# Substitutions in an antibody Fv against an HTH cro/C1-type domain-containing protein

Target sequence: MSQQHRKWNELVKERIEKRGWSQTDLAIVVGVSPSTITQLFKDGKGSDDLKLRINKKLRINEPWEKFED

Starting Fv, numbered sequentially along each chain: VH: QVQLVQSGAEVKKPGASVKVSCKGSGYTFTNRAIHWVRQAPGQRLEWIGEIKPKDGSTRYNQKFKGRVTLTVDISASTAYMELSSLRSEDTAVYYCARATSLIPLLEIWGQGTLVTVSS VL: DVVMTQSPLSLPVTPGEPASISCRSSQSLPKLYGVPLLNWYLQKPGQSPQLLIYGASVRVSGVPDRFSGSGSGTDFTLKISRVEAEDVGVYYCMQSSQYPFTFGQGTKVEIK

Folding the sequences together gives this model.
Amino acid sequence: MSQQHRKWNELVKERIEKRGWSQTDLAIVVGVSPSTITQLFKDGKGSDDLKLRINKKLRINEPWEKFED
Amino acid sequence: QVQLVQSGAEVKKPGASVKVSCKGSGYTFTNRAIHWVRQAPGQRLEWIGEIKPKDGSTRYNQKFKGRVTLTVDISASTAYMELSSLRSEDTAVYYCARATSLIPLLEIWGQGTLVTVSS
Amino acid sequence: DVVMTQSPLSLPVTPGEPASISCRSSQSLPKLYGVPLLNWYLQKPGQSPQLLIYGASVRVSGVPDRFSGSGSGTDFTLKISRVEAEDVGVYYCMQSSQYPFTFGQGTKVEIK
């Protein structure tokens, strides 16, 4: 898993914690299985569409290039 | 790791009260409701109620007819269940569980507390 | 109260064979966020219950795909395609559509 994905995962985990959501709650909101969220966080894998949906729901406005840098 | 650790087993006489504690760790305690569920020997699981630590709001199973009180101590990250006017039928293992937020899913459970009510 | 009725209550299974557990609710269970408010728990011997499936059919992370759930309205089913020794325990359905939340009687799955 790239350092870029780790940084994004950390921000996502921080944002769901502030909202009082479990990873299961995130899965429900974005319409995927809980195992899809687990794979995203543990392996850094996930489609670009999934990441965009997560960003939209969590109000993550940072462009992907910022996590790359 | 997210954990719920409950207080130890209790033996009580009929008419007494019991207070079971449930300490949460590994998460922001005020973010999730704590539910209480019991299981008498050989019987089904039975929902007792829930408490939201953020504002202390509660919801109870009417079966317990005001005998149960759910409270929290936010500074100790601990939820409590007090059951009064104990009867022999209240002999059970009492569980706390942490719910998810959008749909109340009991994802994380404490280890259970055996309460035995006998004369 | 919504009454949850499971069948069978006891289910001895030959290892490697399928198992099927029925859960019926006394009222139709509504959906929230697109999922029915019906959950399945497994209580292994000497352990606390563990959530297996929510929304009638959605497996919790880490639950093997031999477990599958289906159903809507009042009729729900949990299936285990090939029962393993670690699947022994009591399975409970639970509704969370209205208070009080209620569980079925449990189905004890055991190896025969």

All structures and outcomes here are computed rather than measured, so real binding may differ.

## Heavy-chain T28Q

Heavy-chain Thr28, in CDR-H1, hydrogen-bonds to target Glu17 through both backbone and side chain. Should T28Q be made, recognition of the target is predicted to deteriorate. The mutant has no reliable pose, but glutamine may be too long to replace threonine's hydroxyl. The starting Fv remains the baseline.

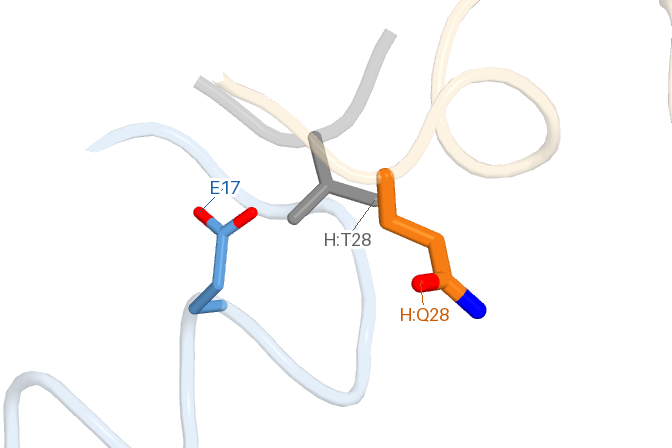
Heavy-chain T28Q, with the old side chain gray, the new one orange and target Glu17 blue. The close-ups each come from a single predicted structure, whose polar contacts are dashed; the discussion ignores those that don't recur across predictions.

## Heavy-chain L102F

In CDR-H3, Leu102 rests against target Asp25 and Val29, and its backbone hydrogen-bonds to Asp25. The L102F mutant is expected to be less able to bind, so leucine stays. Its contacts are uncertain, though a rigid ring plausibly fits this spot poorly.

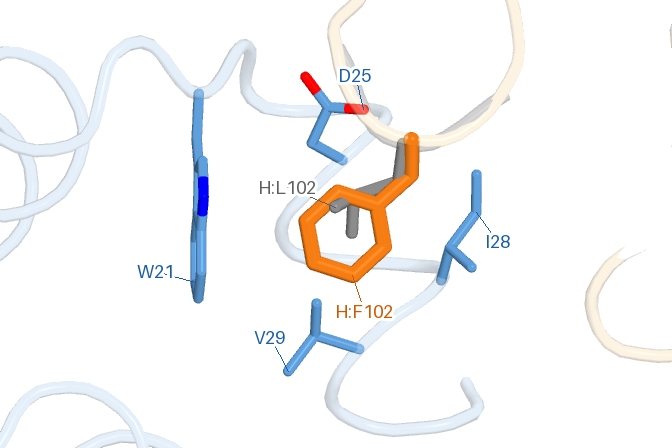
Heavy-chain L102F with target Trp21, Asp25, Ile28 and Val29.

## Light-chain R59S

Light-chain Arg59, in CDR-L2, only grazes target Pro34. R59S: no real change in predicted binding. The model cannot place this mutant confidently, but the arginine seems to contribute little. The baseline stands.

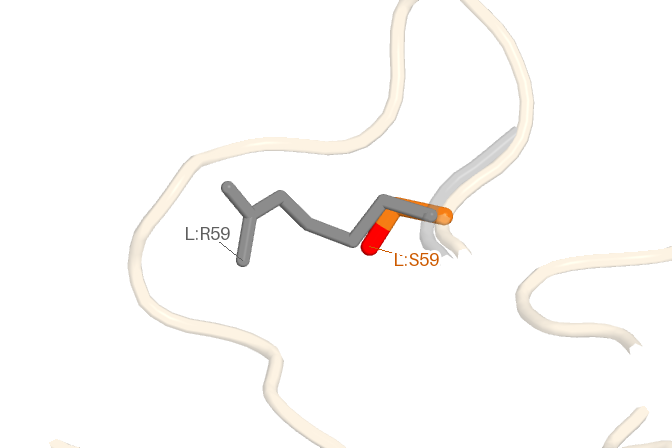
Close-up of light-chain R59S.

## Light-chain V58I

Neighbouring light-chain Val58 sits against target Pro34. The binder is altered by V58I, and its modelled grip stays about as it was. No dependable pose emerges, although another branched hydrophobe could presumably cover the proline equally well. Valine is retained.

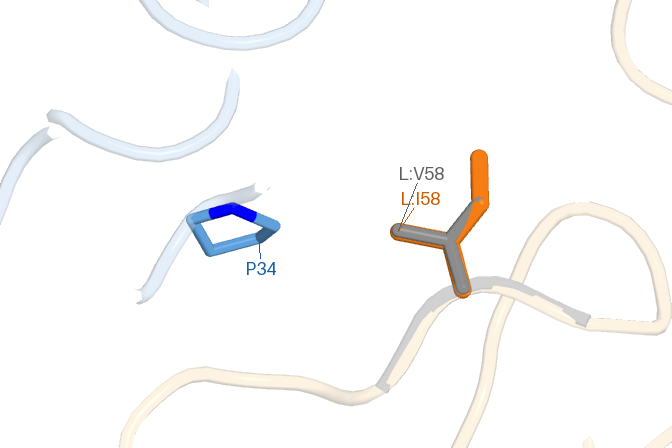
Light-chain V58I with target Pro34.

## Heavy-chain T100S and light-chain V58G

Heavy-chain Thr100, in CDR-H3, contacts target Thr24, while light-chain Val58 covers target Pro34. Bearing T100S and V58G, the binder is predicted to bind less strongly, and neither is kept. The geometry is unresolved. Both substitutions remove nonpolar surface, so either could be responsible.

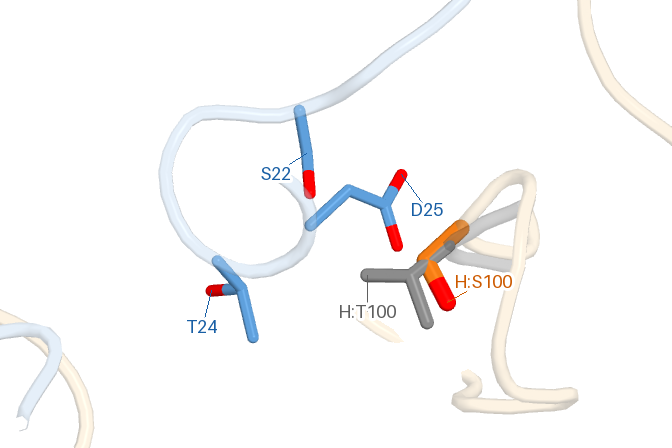
Heavy-chain T100S with target Ser22, Thr24 and Asp25.

## Heavy-chain N31H and light-chain S61L

Asn31 in CDR-H1 touches target Gly20 and hydrogen-bonds to the Glu17 backbone. Ser61 in CDR-L2 hydrogen-bonds to target Thr38. Should N31H and S61L be made, recognition is expected to continue largely unaltered.

Histidine keeps the old contacts and also leans on Glu17, leucine trades the Thr38 bond for contact with target Ser35, and heavy-chain Leu102 reaches target Trp21. Gains and losses may cancel. The baseline is unchanged.

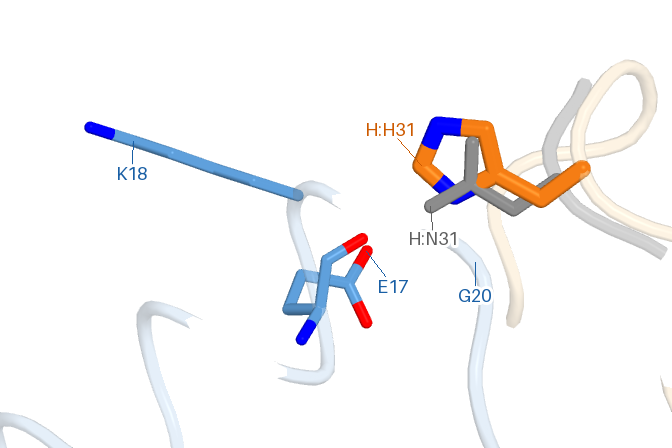
Heavy-chain N31H with target Glu17, Lys18 and Gly20.

## Light-chain V35L

Light-chain Val35, in CDR-L1, makes no consistent target contact. The V35L mutant is predicted to be better able to bind, and it becomes the baseline. Leu35 now meets target Ile28, and heavy-chain Leu102 picks up target Trp21. Leucine's extra length probably closes a gap between hydrophobic surfaces.

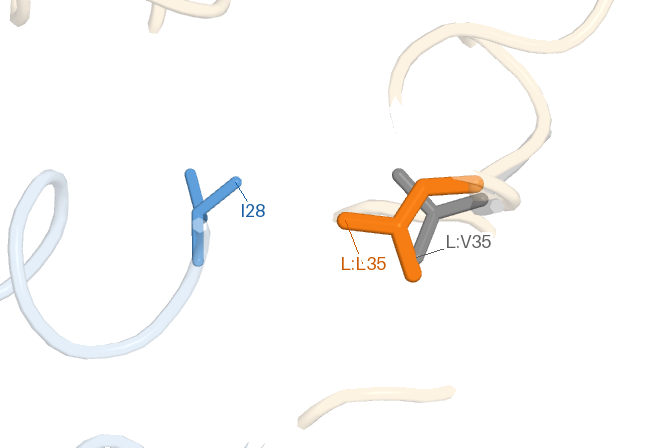
Light-chain V35L with target Ile28.

## Light-chain L35V and V58T

Light-chain Leu35 and Val58 lie against target Ile28 and Pro34, respectively. L35V with V58T: a far worse binder in the model, so both are dropped. There is no trustworthy pose to inspect. Reverting position 35 presumably surrenders the previous gain, and a hydroxyl beside the proline may add to the cost.

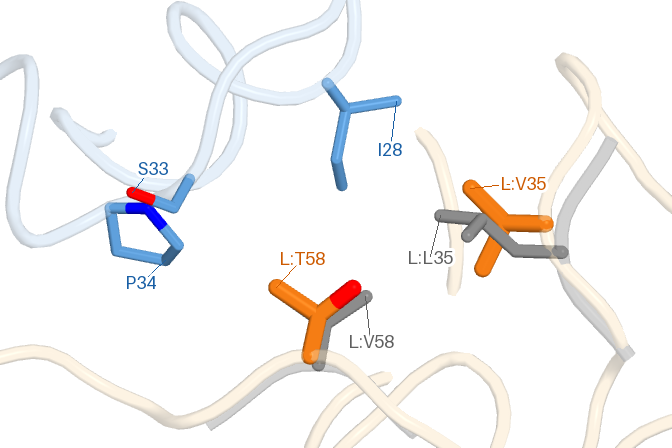
Light-chain L35V and V58T with target Ile28, Ser33 and Pro34.

## Heavy-chain S101Y

Ser101, in CDR-H3, hydrogen-bonds to the target Gly20 backbone, and its own backbone bonds to target Asp25. The binder is altered by S101Y, and its predicted grip loosens. Tyrosine keeps the Asp25 bond and touches target Trp21 but loses Gly20, probably because its hydroxyl sits much farther out. Serine stays.

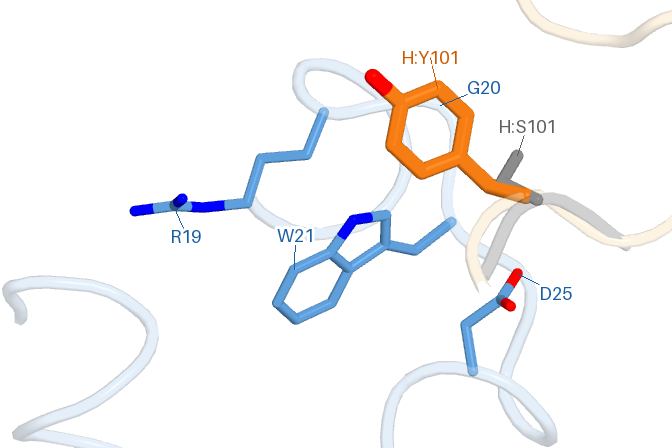
Heavy-chain S101Y with target Arg19, Gly20, Trp21 and Asp25.

## Heavy-chain R32H

Arg32, in CDR-H1, hydrogen-bonds to the backbone of target Gly20 and Trp21 and lies against Gly20 and Ser22. Bearing R32H, the binder is expected to bind more strongly, making this the new baseline. Histidine retains only the Ser22 contact, so the contacts do not explain the gain. A shorter side chain may simply be easier to accommodate beside this target loop.

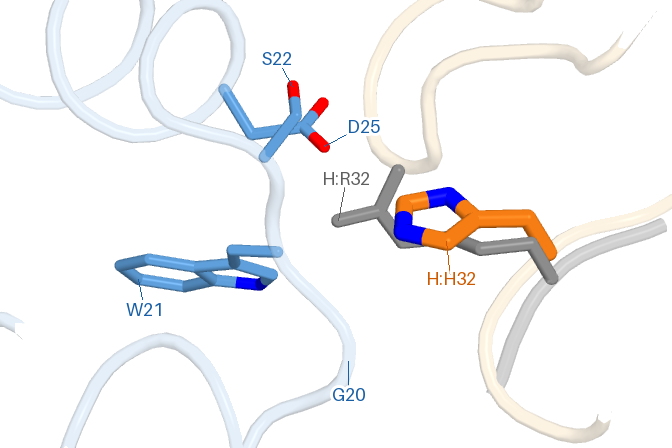
Heavy-chain R32H with target Gly20, Trp21, Ser22 and Asp25.

## Light-chain S61E

In this baseline, light-chain Ser61 touches target Pro34 and hydrogen-bonds to Thr38 and the backbone of Pro34 and Ser35. Should S61E be made, predicted recognition stays much the same.

Glutamate keeps a Thr38 bond and rests on Ser35 and Thr38, while light-chain Val58 loses Pro34. At target Glu17, heavy-chain Asn31 gains a hydrogen bond and heavy-chain Thr28 loses its backbone bond. This looks like an even trade, and serine is retained.

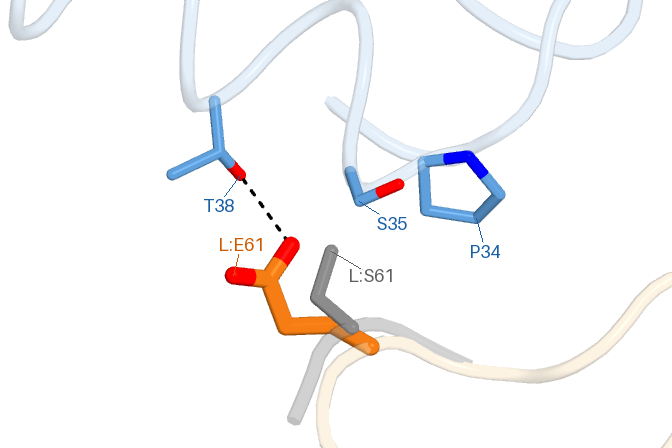
Light-chain S61E with target Pro34, Ser35 and Thr38.

## Heavy-chain L105Y

Leu105, in CDR-H3, just brushes target Thr24 and Ile28. The L105Y mutant is predicted to be far less able to bind and is set aside. It yields no convincing pose. Despite its light contact, leucine may occupy a space too tight for tyrosine.

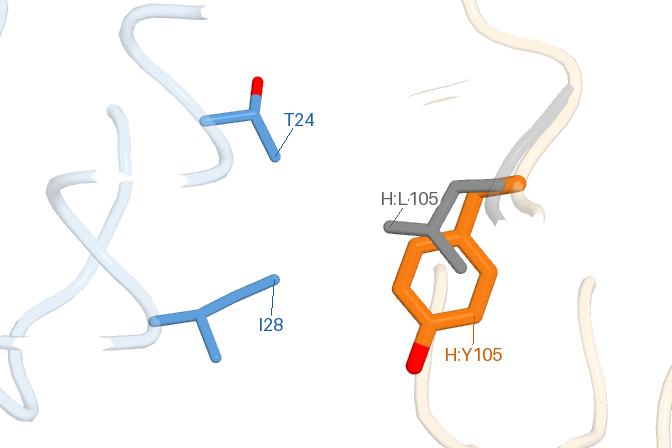
Heavy-chain L105Y with target Thr24 and Ile28.

## Heavy-chain T100H

Heavy-chain Thr100 sits against target Thr24. T100H: a much worse binder by prediction, so threonine stays. The new contacts cannot be assigned reliably, but an imidazole ring could crowd the target helix.

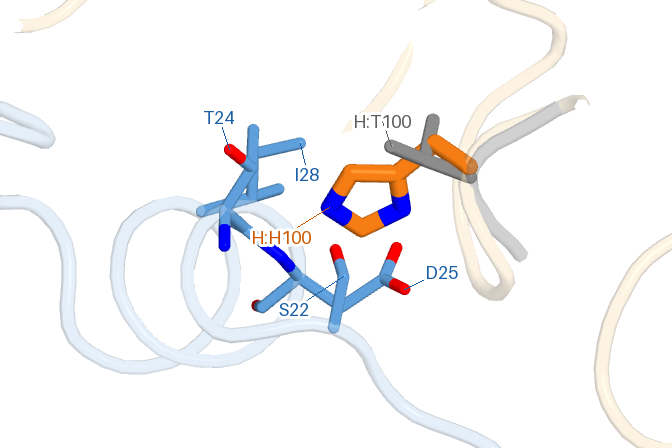
Heavy-chain T100H laid onto the baseline pose, with target Ser22, Thr24, Asp25 and Ile28.

## Heavy-chain H32Q

Heavy-chain His32 contacts target Ser22. The binder is altered by H32Q, and its computed grip is essentially preserved. Glutamine hydrogen-bonds to the target Gly20 backbone instead, while heavy-chain Thr28 loses its backbone bond to target Glu17. Being shorter than arginine and largely uncharged may be what suits both residues here. The baseline keeps histidine.

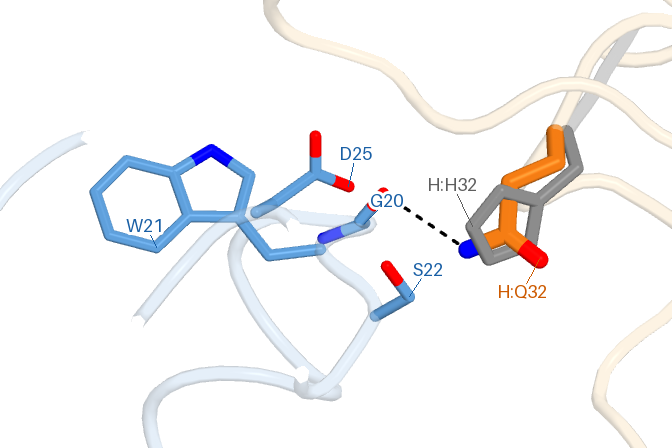
Heavy-chain H32Q with target Gly20, Trp21, Ser22 and Asp25.

## Light-chain Y33I

Tyr33, in CDR-L1, lies against target Ile28. Bearing Y33I, the binder is predicted to bind far less strongly, so tyrosine stays. Isoleucine still reaches Ile28, but light-chain Leu35 no longer does, and heavy-chain Leu102 loses target Trp21. The ring probably helps organize the surrounding hydrophobic cluster.

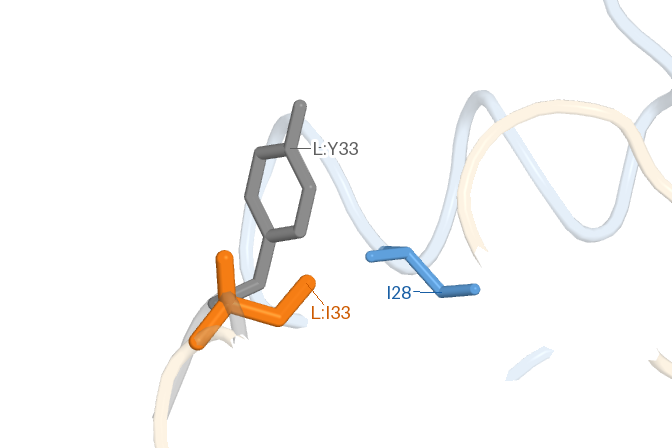
Light-chain Y33I with target Ile28.

## Heavy-chain T30A and light-chain V60M

Thr30 in CDR-H1 has no lasting target contact, and Val60 in CDR-L2 only skims target Pro34. Should T30A and V60M be made, recognition is expected to improve. Both enter the baseline.

Alanine likewise makes no stable contact, and methionine merely grazes target Thr24 and Pro34. The larger shifts are elsewhere in the heavy chain: Thr28 settles against target Glu17, and His32 leaves target Ser22 to hydrogen-bond with Glu17 and touch Gly20. Heavy-chain Asn31 and Ser101 both lose Gly20. The benefit may be indirect, and neither substitution can be credited alone.

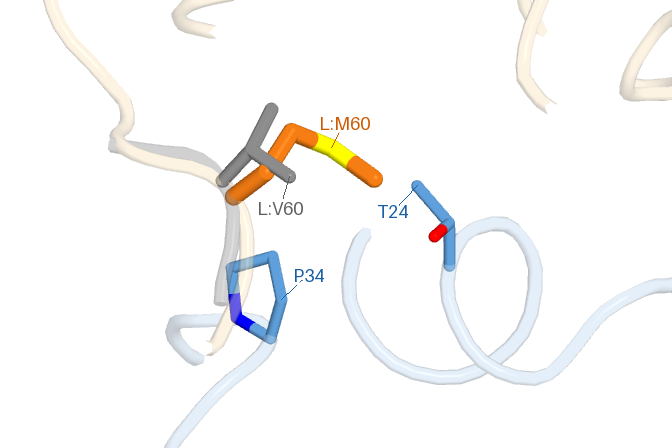
Light-chain V60M with target Thr24 and Pro34.

## Light-chain Y54N

Light-chain Tyr54, a framework residue, spans target Thr24, Ile28 and Pro34. The Y54N mutant is expected to be much less able to bind and is not kept. Asparagine hardly reaches Thr24 and Pro34, light-chain Leu35 loses Ile28, and heavy-chain Glu107 loses a hydrogen bond to target Ser22. A small amide apparently cannot replace a ring that bridges two helices.

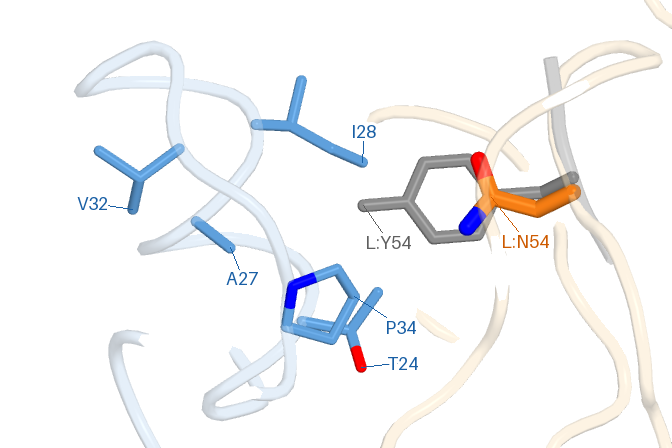
Light-chain Y54N with target Thr24, Ala27, Ile28, Val32 and Pro34.

## Heavy-chain T30A and R32H with light-chain V35L and V60M

The best design carries these four substitutions. It is predicted to bind far better than the starting Fv, with moderate confidence in the modelled interface.

Its sequence: VH: QVQLVQSGAEVKKPGASVKVSCKGSGYTFANHAIHWVRQAPGQRLEWIGEIKPKDGSTRYNQKFKGRVTLTVDISASTAYMELSSLRSEDTAVYYCARATSLIPLLEIWGQGTLVTVSS VL: DVVMTQSPLSLPVTPGEPASISCRSSQSLPKLYGLPLLNWYLQKPGQSPQLLIYGASVRMSGVPDRFSGSGSGTDFTLKISRVEAEDVGVYYCMQSSQYPFTFGQGTKVEIK

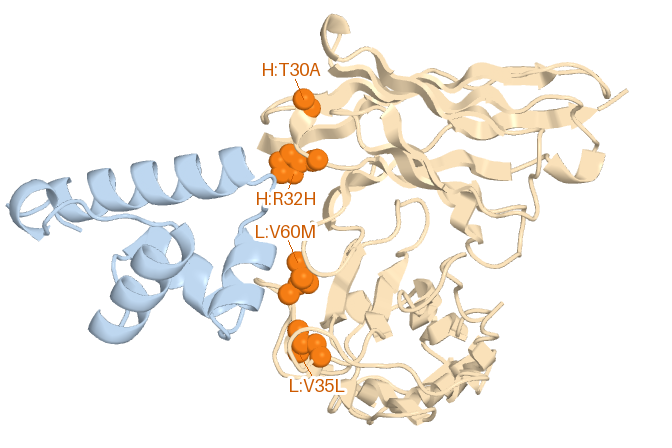
The whole complex, with the target pale blue, the binder pale orange and side chains that differ from the start as orange spheres.

## What this target wants from a binder

The predictions favor hydrophobic cover over target Ile28 and Pro34. The light chain supplies aromatic rings at 33 and 54, leucine's reach at 35, and valine or isoleucine at 58. Heavy-chain Ile103 joins them at Ile28, and Leu102 extends the patch to target Trp21 and Val29.

Alongside, the favored design anchors heavy-chain Thr28, Asn31 and His32 to target Glu17, the CDR-H3 backbone to target Asp25, and heavy-chain Glu107 to target Ser22 and Thr24. Histidine or glutamine is preferred over arginine at heavy-chain 32, while light-chain 59 and 61 appear tolerant.

The predictions argue against bulky rings at heavy-chain 100, 101, 102 and 105, against glutamine at heavy-chain 28, and against shrinking either light-chain tyrosine beside target Ile28.